The target is a bacterial TfoX N-terminal domain-containing protein.

Target sequence: MAYSENIAQRIRSSLEHLANVEEKKMFGSLAFMVNGKMCLTAGPKRMMCRIDPKLHEQEVRKIGCSTVVMRGRNYKGYIHVQEENLKQENDFEHWIELALDFNEQLTSKGK

Starting minibinder sequence: PPVTKEDVDKVADEVLDEFEKVYEKLKGKLSFEDGYEILRGIFRRYMAEFIREAKSPEDLEERKRLVEENYYEYGNYMLILLSILKAEE

Co-folded model of the target and the binder:
Amino acid sequence: MAYSENIAQRIRSSLEHLANVEEKKMFGSLAFMVNGKMCLTAGPKRMMCRIDPKLHEQEVRKIGCSTVVMRGRNYKGYIHVQEENLKQENDFEHWIELALDFNEQLTSKGK
Amino acid sequence: PPVTKEDVDKVADEVLDEFEKVYEKLKGKLSFEDGYEILRGIFRRYMAEFIREAKSPEDLEERKRLVEENYYEYGNYMLILLSILKAEE
């Protein structure tokens, strides 16, 4: 597998209190789907988080973070966080909280 | 000149373009899992063709290496695109 099992297990443990979590393998990534919506992915040396786009600019400034760019377009709310910048549990928990908060927003609106 | 990451990135862009065309015809009729399987099929087809276009054994191995090295990046792109399209339904 190309994705980091350490990252994957840390995400898995952080989400174990939720009822509707599915894991989907996707070409070198492990995606964590919460209530049918993509929430986080584990990669080889980084995690991708889906957070509230309104928070993107402030959050992406953190060390080891970058905006997802696809076809020359920046995708606000989608942030890569390098594994080496997740060593402290508080840093990891911060990203999990932001991702779950946004997922809750998407789920609560029925969208 | 030898193939580069930019060459395989263009193929990945074509995968995403084709998927968007397919998705538009089926908007509202696909689960996330259905969309994922379709996108995976398109990806495999396009990358197999990219590899088959090799002009030498060395070119063949380089094309295979480039596809394998970038699986994670392309996997994330496909997941993001699918997530965006599902959200826009």

Every structure and binding outcome here is computed, and none has been measured.

How does predicted affinity change with E33D and L79I? In the starting binder, E33 on helix 2 forms a salt bridge with target K24, and L79 on helix 3 rests against target M26.

Result: Predicted affinity rises, and this mutant becomes the working design. D33 keeps the salt bridge, while I79 reaches target M38 as well as M26. The branched side chain may fit well between the methionines, but either substitution could be responsible.

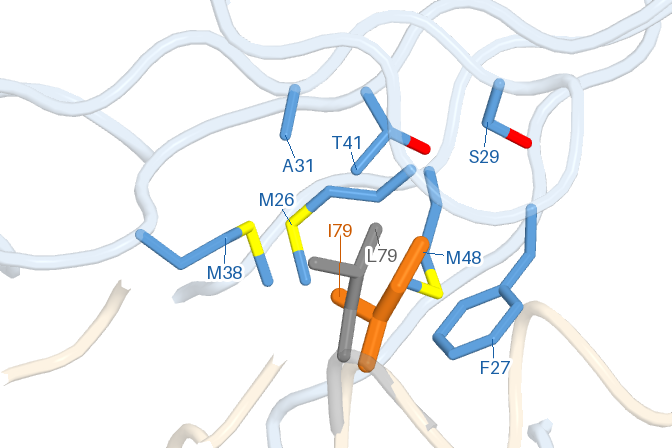
L79I near target M26 and M38, with the old side chain gray, the new one orange and target residues blue. Throughout, dashed lines are the polar contacts of just the one model drawn; the description keeps to bonds found in a majority of the models.

Do D13K, L16Y and D33T strengthen the modelled binding? On binder helix 1, D13 touches target R71 and L16 lies against target M70 and R71. Binder D33 pairs with target K24.

Result: No, predicted binding gets far weaker, and the mutant is dropped. All three new residues only graze the target. Removing two acids and adding a lysine probably suits these positively charged partners poorly.

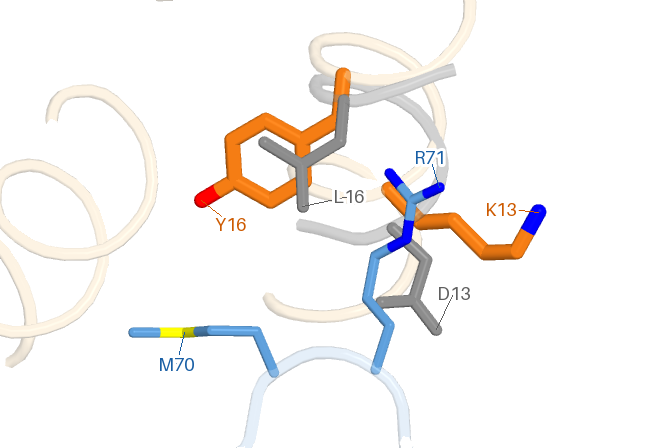
L16Y and D13K beside target M70 and R71.

Will Y72A and L82A, both on helix 3, let the binder engage more strongly in the model? Binder Y72 hydrogen-bonds to the backbone of target M1 and A2 and touches G28 and P44. Binder L82 only brushes target M26.

Result: No, far less strongly, by prediction, so neither is kept. A72 retains only target P44, and A82 has no steady target contact. The cost could lie in uncompensated loop contacts, or in losing a leucine that supports the binder's own fold.

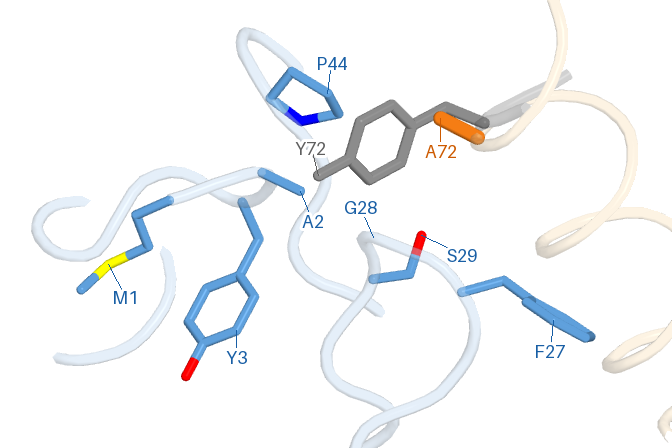
Y72A among target M1, A2, G28 and P44.

Is the I79L and I80F mutant expected to hold the target more tightly? Binder I79 meets target M26 and M38, while its neighbour I80 nestles among target M48, V68, Y75 and Y78.

Result: Seemingly not; its predicted grip loosens greatly, and the working design stands. L79 trades target M38 for A31, and F80 trades target M48 for M70. A rigid ring may fit this hydrophobic patch badly, though the two effects are not separated.

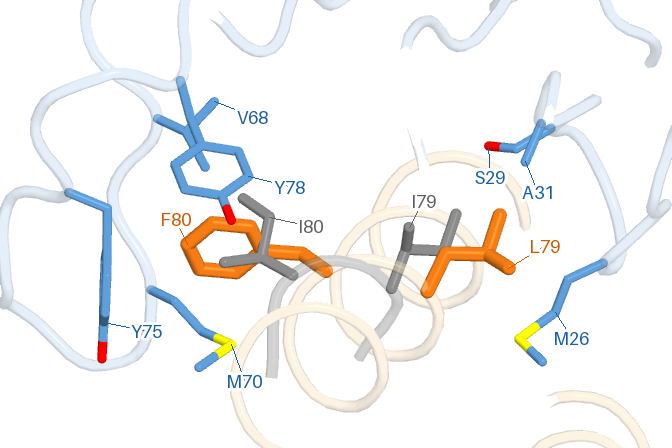
I80F and I79L with target M26, A31, V68, M70, Y75 and Y78.

Do N70T, Y71S and N76E bring about stronger predicted binding than the working design's? On binder helix 3, N70 has no lasting target contact, Y71 leans on target F27, and N76 touches target M48 and H80.

Result: No, predicted binding weakens, and all three are set aside. T70 stays clear of the target and S71 still meets F27. E76 adds a salt bridge to target R46 and a hydrogen bond to H80. These gains do not explain the decline, although partly burying a charge may cost more than they repay.

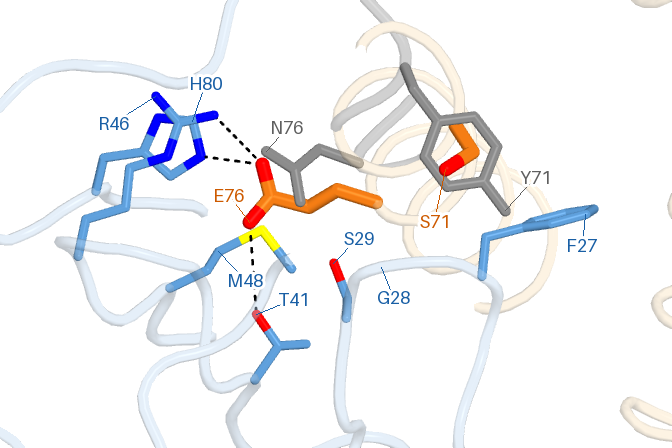
N76E and Y71S near target F27, R46, M48 and H80.

What happens to predicted affinity with R40E and I79V? Binder R40, on helix 2, lies along target F27, and I79 contacts target M26 and M38.

Result: Predicted affinity falls, and the working design is unchanged. Both new residues keep the same partners, so the contacts offer little explanation. Valine may fill the space less fully, or the charge reversal may be unfavorable.

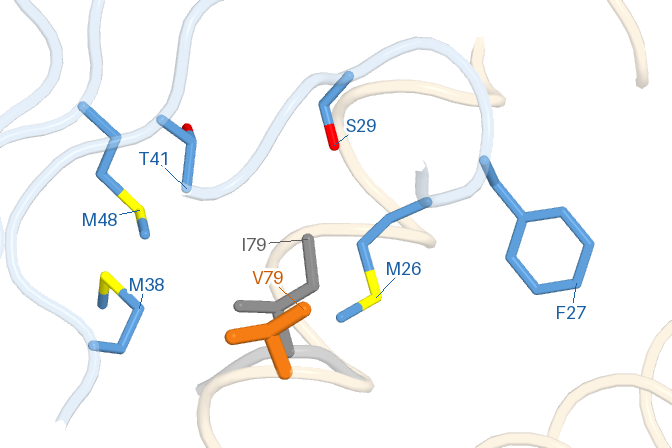
I79V beside target M26 and M38.

Do I80F and S83Y strengthen binding in the model? Binder I80 sits against target M48, V68, Y75 and Y78. One helical turn along, S83 lightly touches target M38, R50 and Y78.

Result: No, predicted binding gets much weaker, and the pair is discarded. The mutant cannot be placed reliably on the target, so its contacts are unknown. Two added aromatic rings plausibly overcrowd this face of the helix.

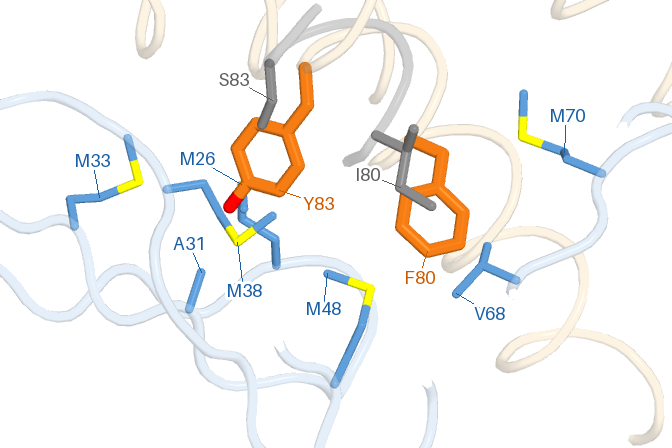
I80F and S83Y with target M38, M48, V68 and M70.

Will Y72G, I79L and A87D let the modelled binder engage more strongly? Binder Y72 contacts target M1, A2, G28 and P44, and I79 meets target M26 and M38. A87, near the end of helix 3, just reaches target R50.

Result: Yes, more strongly, by prediction, and all three enter the working design. G72 only skims the target, L79 lies against target M26, S29 and A31, and D87 forms salt bridges with target K37 and R50. Pairing an acid with two basic residues is an appealing explanation, but it is not tested alone.

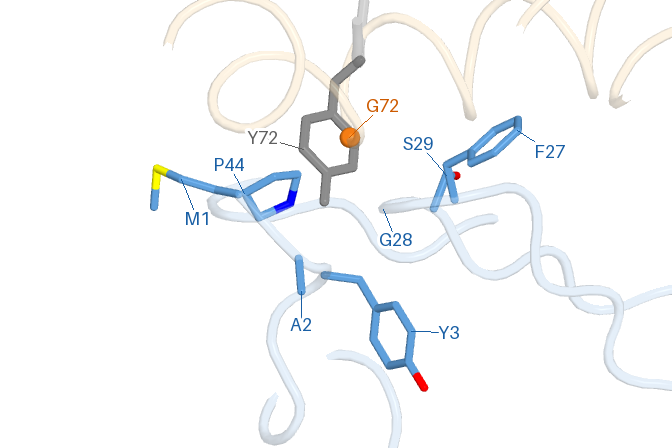
Y72G near target M1, A2, G28, S29 and P44.

Is the F43V, Y71A and L79F mutant predicted to hold on more tightly? Binder F43, on helix 2, and Y71 both touch target F27, while L79 meets target M26, S29 and A31.

Result: Seemingly not; its predicted grip stays similar, and it is not adopted. F79 additionally reaches target K24, K25 and M38, and A71 makes a backbone hydrogen bond with target G28. Target F27 still touches binder positions 43 and 71 but exchanges binder R40, R44 and M78 for M47, V67 and Y74. Gains and losses may cancel in this repacking.

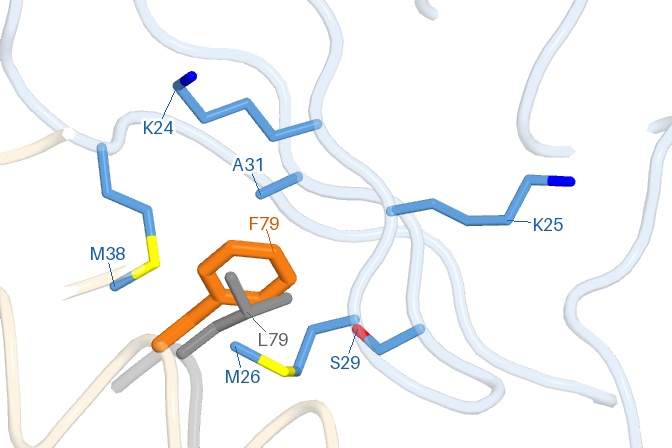
L79F among target K24, K25, M26, S29, A31 and M38.

Do Y71A and D87E bring about stronger computed binding? Binder Y71 rests on target F27, and D87 bridges target K37 and R50.

Result: No; predicted binding roughly matches the working design, which stays. A71 makes only glancing contact, while E87 keeps the salt bridge to target R50 and merely touches K37. The longer acid seems less well placed to pair with both, though the alanine could mask any cost.

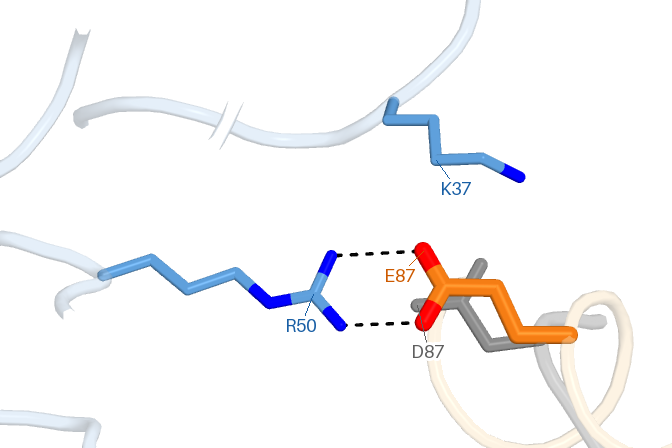
D87E beside target K37 and R50.

How does predicted affinity respond to F43I alone? The binder's F43 ring lies against target F27.

Result: Predicted affinity falls sharply, so F43 stays. I43 still touches target F27, but binder R40 and M78 lose their contacts with it. The ring probably organizes the packing around F27. Valine may have been tolerated earlier because its accompanying substitutions allowed replacement contacts.

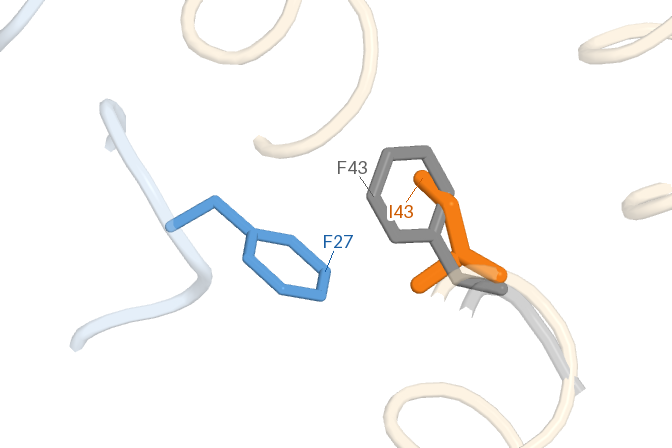
F43I next to target F27.

Does Y71S by itself strengthen the predicted binding? Binder Y71 also leans on target F27.

Result: Yes, it strengthens binding in the model and joins the working design. S71 only brushes target M1 and the stretch from M26 to S29, so no firm new contact explains the gain. A small polar residue may let this loop settle more comfortably. The same substitution appeared in a losing mutant earlier, which shows why a group's outcome cannot be assigned to each member.

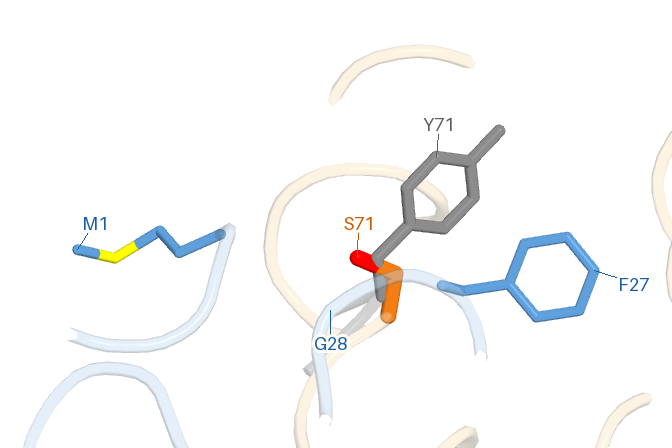
Y71S near target M1, F27 and G28.

Will L16R and I80L let the binder engage more strongly in the model? Binder L16 touches target R71, and I80 is now surrounded by target M38, M48, V68, M70 and Y78.

Result: No, about as strongly, by prediction, and neither is retained. R16 puts a positive charge beside target R71, and L80 keeps only target M70 and Y78. New hydrogen bonds from binder S71 and G72 to the target's backbone may offset these drawbacks.

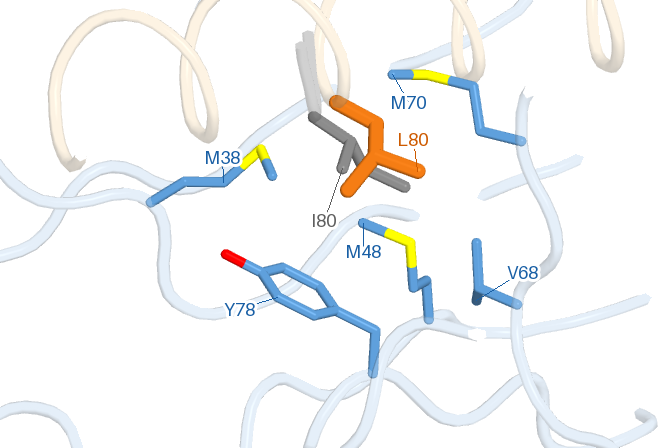
I80L among target M38, M48, V68, M70 and Y78.

Is the I84L mutant expected to hold the target more tightly? Binder I84, late in helix 3, rests against target Y75 and Y78.

Result: Seemingly not; its computed grip stays similar, and I84 remains. Leucine meets the same tyrosines, and binder S83 gains a hydrogen bond to target R50. Either aliphatic shape appears able to cover these rings.

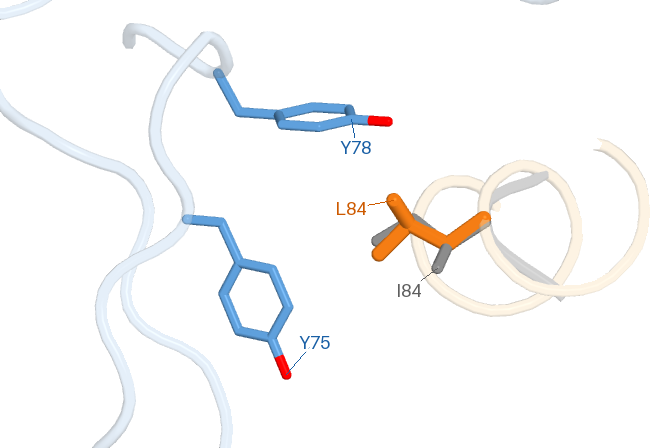
I84L beside target Y75 and Y78.

Do Y36M and Y77K bring about stronger predicted binding? Binder Y36, on helix 2, lies along target K24 to M26 and hydrogen-bonds to the K25 backbone. Binder Y77, on helix 3, touches target M70 and hydrogen-bonds to the V69 backbone.

Result: Yes, stronger binding is predicted, and both pass into the working design. The two hydrogen bonds go, but M36 still contacts target K24 and M26, and K77 still meets target M70. Binder N76 gains a hydrogen bond to target S29. Flexible chains may let the helices seat better, though neither substitution can claim the credit alone.

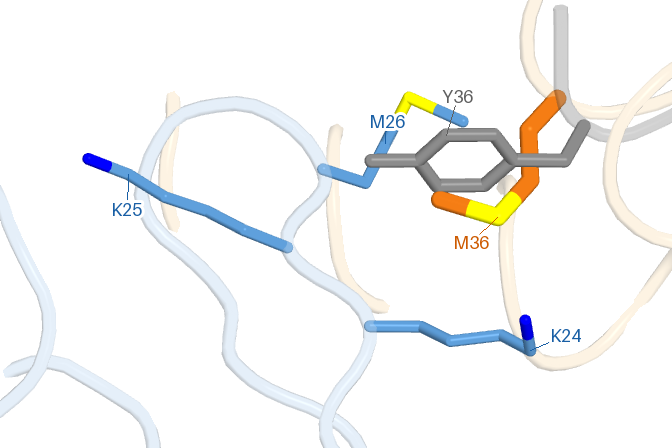
Y36M alongside target K24, K25 and M26.

What does L16P do to predicted affinity? Binder L16 contacts target R71 from within helix 1.

Result: Predicted affinity falls, and leucine is kept. P16 still touches target R71, but binder D13 loses that contact and I80 loses target M38. Proline lacks the backbone hydrogen needed for helical hydrogen bonding, so it probably distorts helix 1.

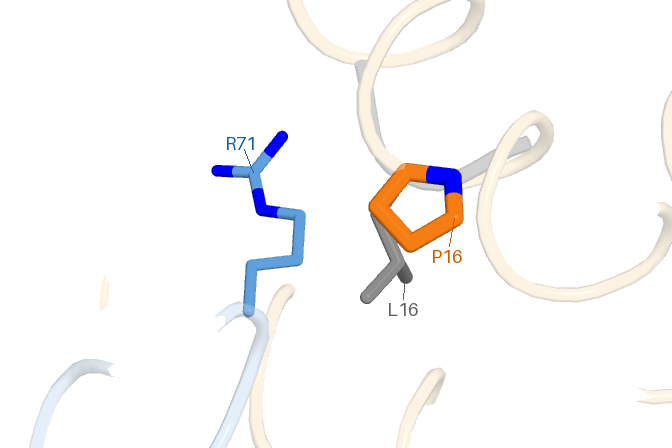
L16P next to target R71.

Does G72A strengthen the modelled binding? Binder G72 has only faint contact with target M1, G28, S29 and P44.

Result: No, predicted binding stays about the same, and glycine remains. A72 touches target G28 and P44 and makes a backbone hydrogen bond with F27, while binder E69 loses one with target M1. The exchange appears roughly even.

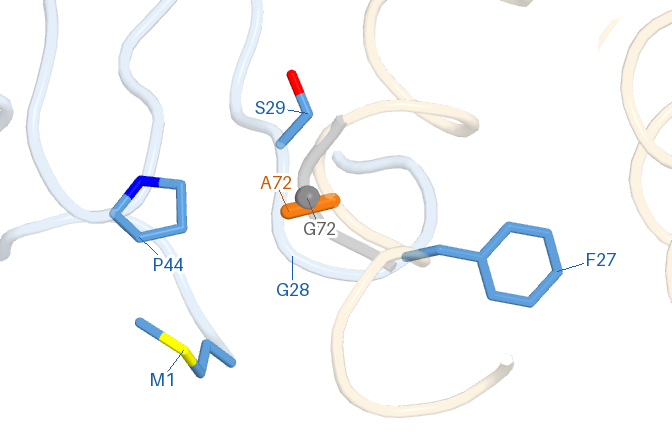
G72A near target M1, F27, G28 and P44.

Will M36W let the binder engage more strongly in the model? Binder M36 lies against target K24 and M26.

Result: No, less strongly, by prediction, so methionine stays. W36 contacts target K25 and M26 and hydrogen-bonds to the K25 backbone. Binder R40 loses its own bond to that backbone, and N76 loses its bond to target S29. The bulky ring seems to displace more than it supplies.

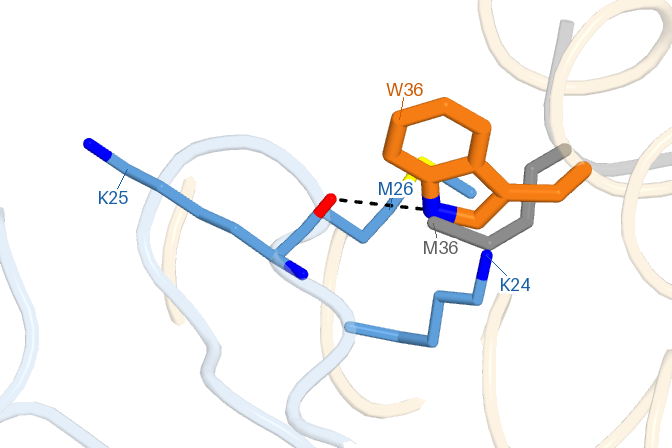
M36W alongside target K24, K25 and M26.

Is the F32R, F43I and I80K mutant predicted to hold on more tightly? Binder F32, on helix 2, touches target K24 and M33, F43 meets target F27, and I80 sits among target M38, M48, V68, M70 and Y78.

Result: Seemingly not; its predicted grip loosens drastically, and it is rejected. No dependable bound arrangement emerges. F43I was already costly alone, and placing lysine in a hydrophobic patch and arginine near target K24 probably adds to the trouble.

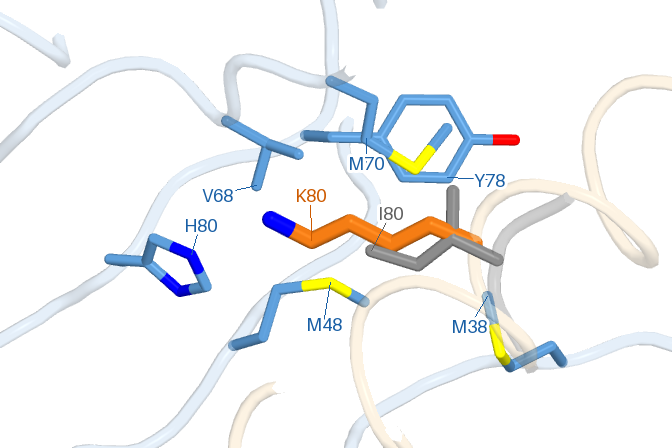
I80K, overlaid on the working design's pose, with target M38, M48, V68, M70 and Y78.

The best design overall is the one formed by adding Y36M and Y77K. It differs from the start by E33D, Y36M, Y71S, Y72G, Y77K and A87D, with position 79 back at leucine. Its predicted binding is far better than the start's, and its interface is modelled with confidence.

Final sequence: PPVTKEDVDKVADEVLDEFEKVYEKLKGKLSFDDGMEILRGIFRRYMAEFIREAKSPEDLEERKRLVEENSGEYGNKMLILLSILKDEE

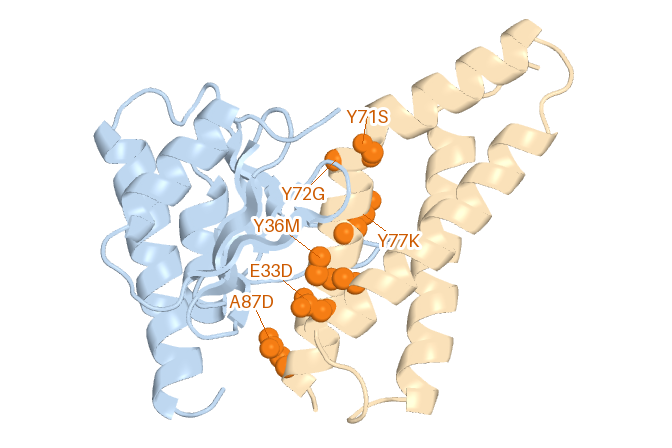
The whole final complex, with the target pale blue, the binder pale orange and side chains that differ from the start as orange spheres.

What, then, does this target want from a binder? The predictions favor a hydrophobic centre built around target M26 and F27. Binder F43, R40, R44 and M78 gather around F27, with phenylalanine preferred over isoleucine at 43, while binder M36, L39 and L79 cover M26. Medium-sized aliphatic residues at binder 80 and 84 suit the neighbouring methionines and tyrosines, and a neutral N76 hydrogen-bonds to target S29 and T41.

Around that centre, the favored design sets acids opposite the target's basic residues: binder D17 and E20 against R71, D33 against K24, and D87 against K37 and R50. Serine is preferred to tyrosine at binder 71, and in that setting either glycine or alanine serves at 72.

The predictions disfavor proline at binder 16 and tryptophan at 36. With less certainty, because these substitutions came in groups, they also argue against an aromatic or charged residue at binder 80, an acid at 76, and removing the acids that face target K24 and R71.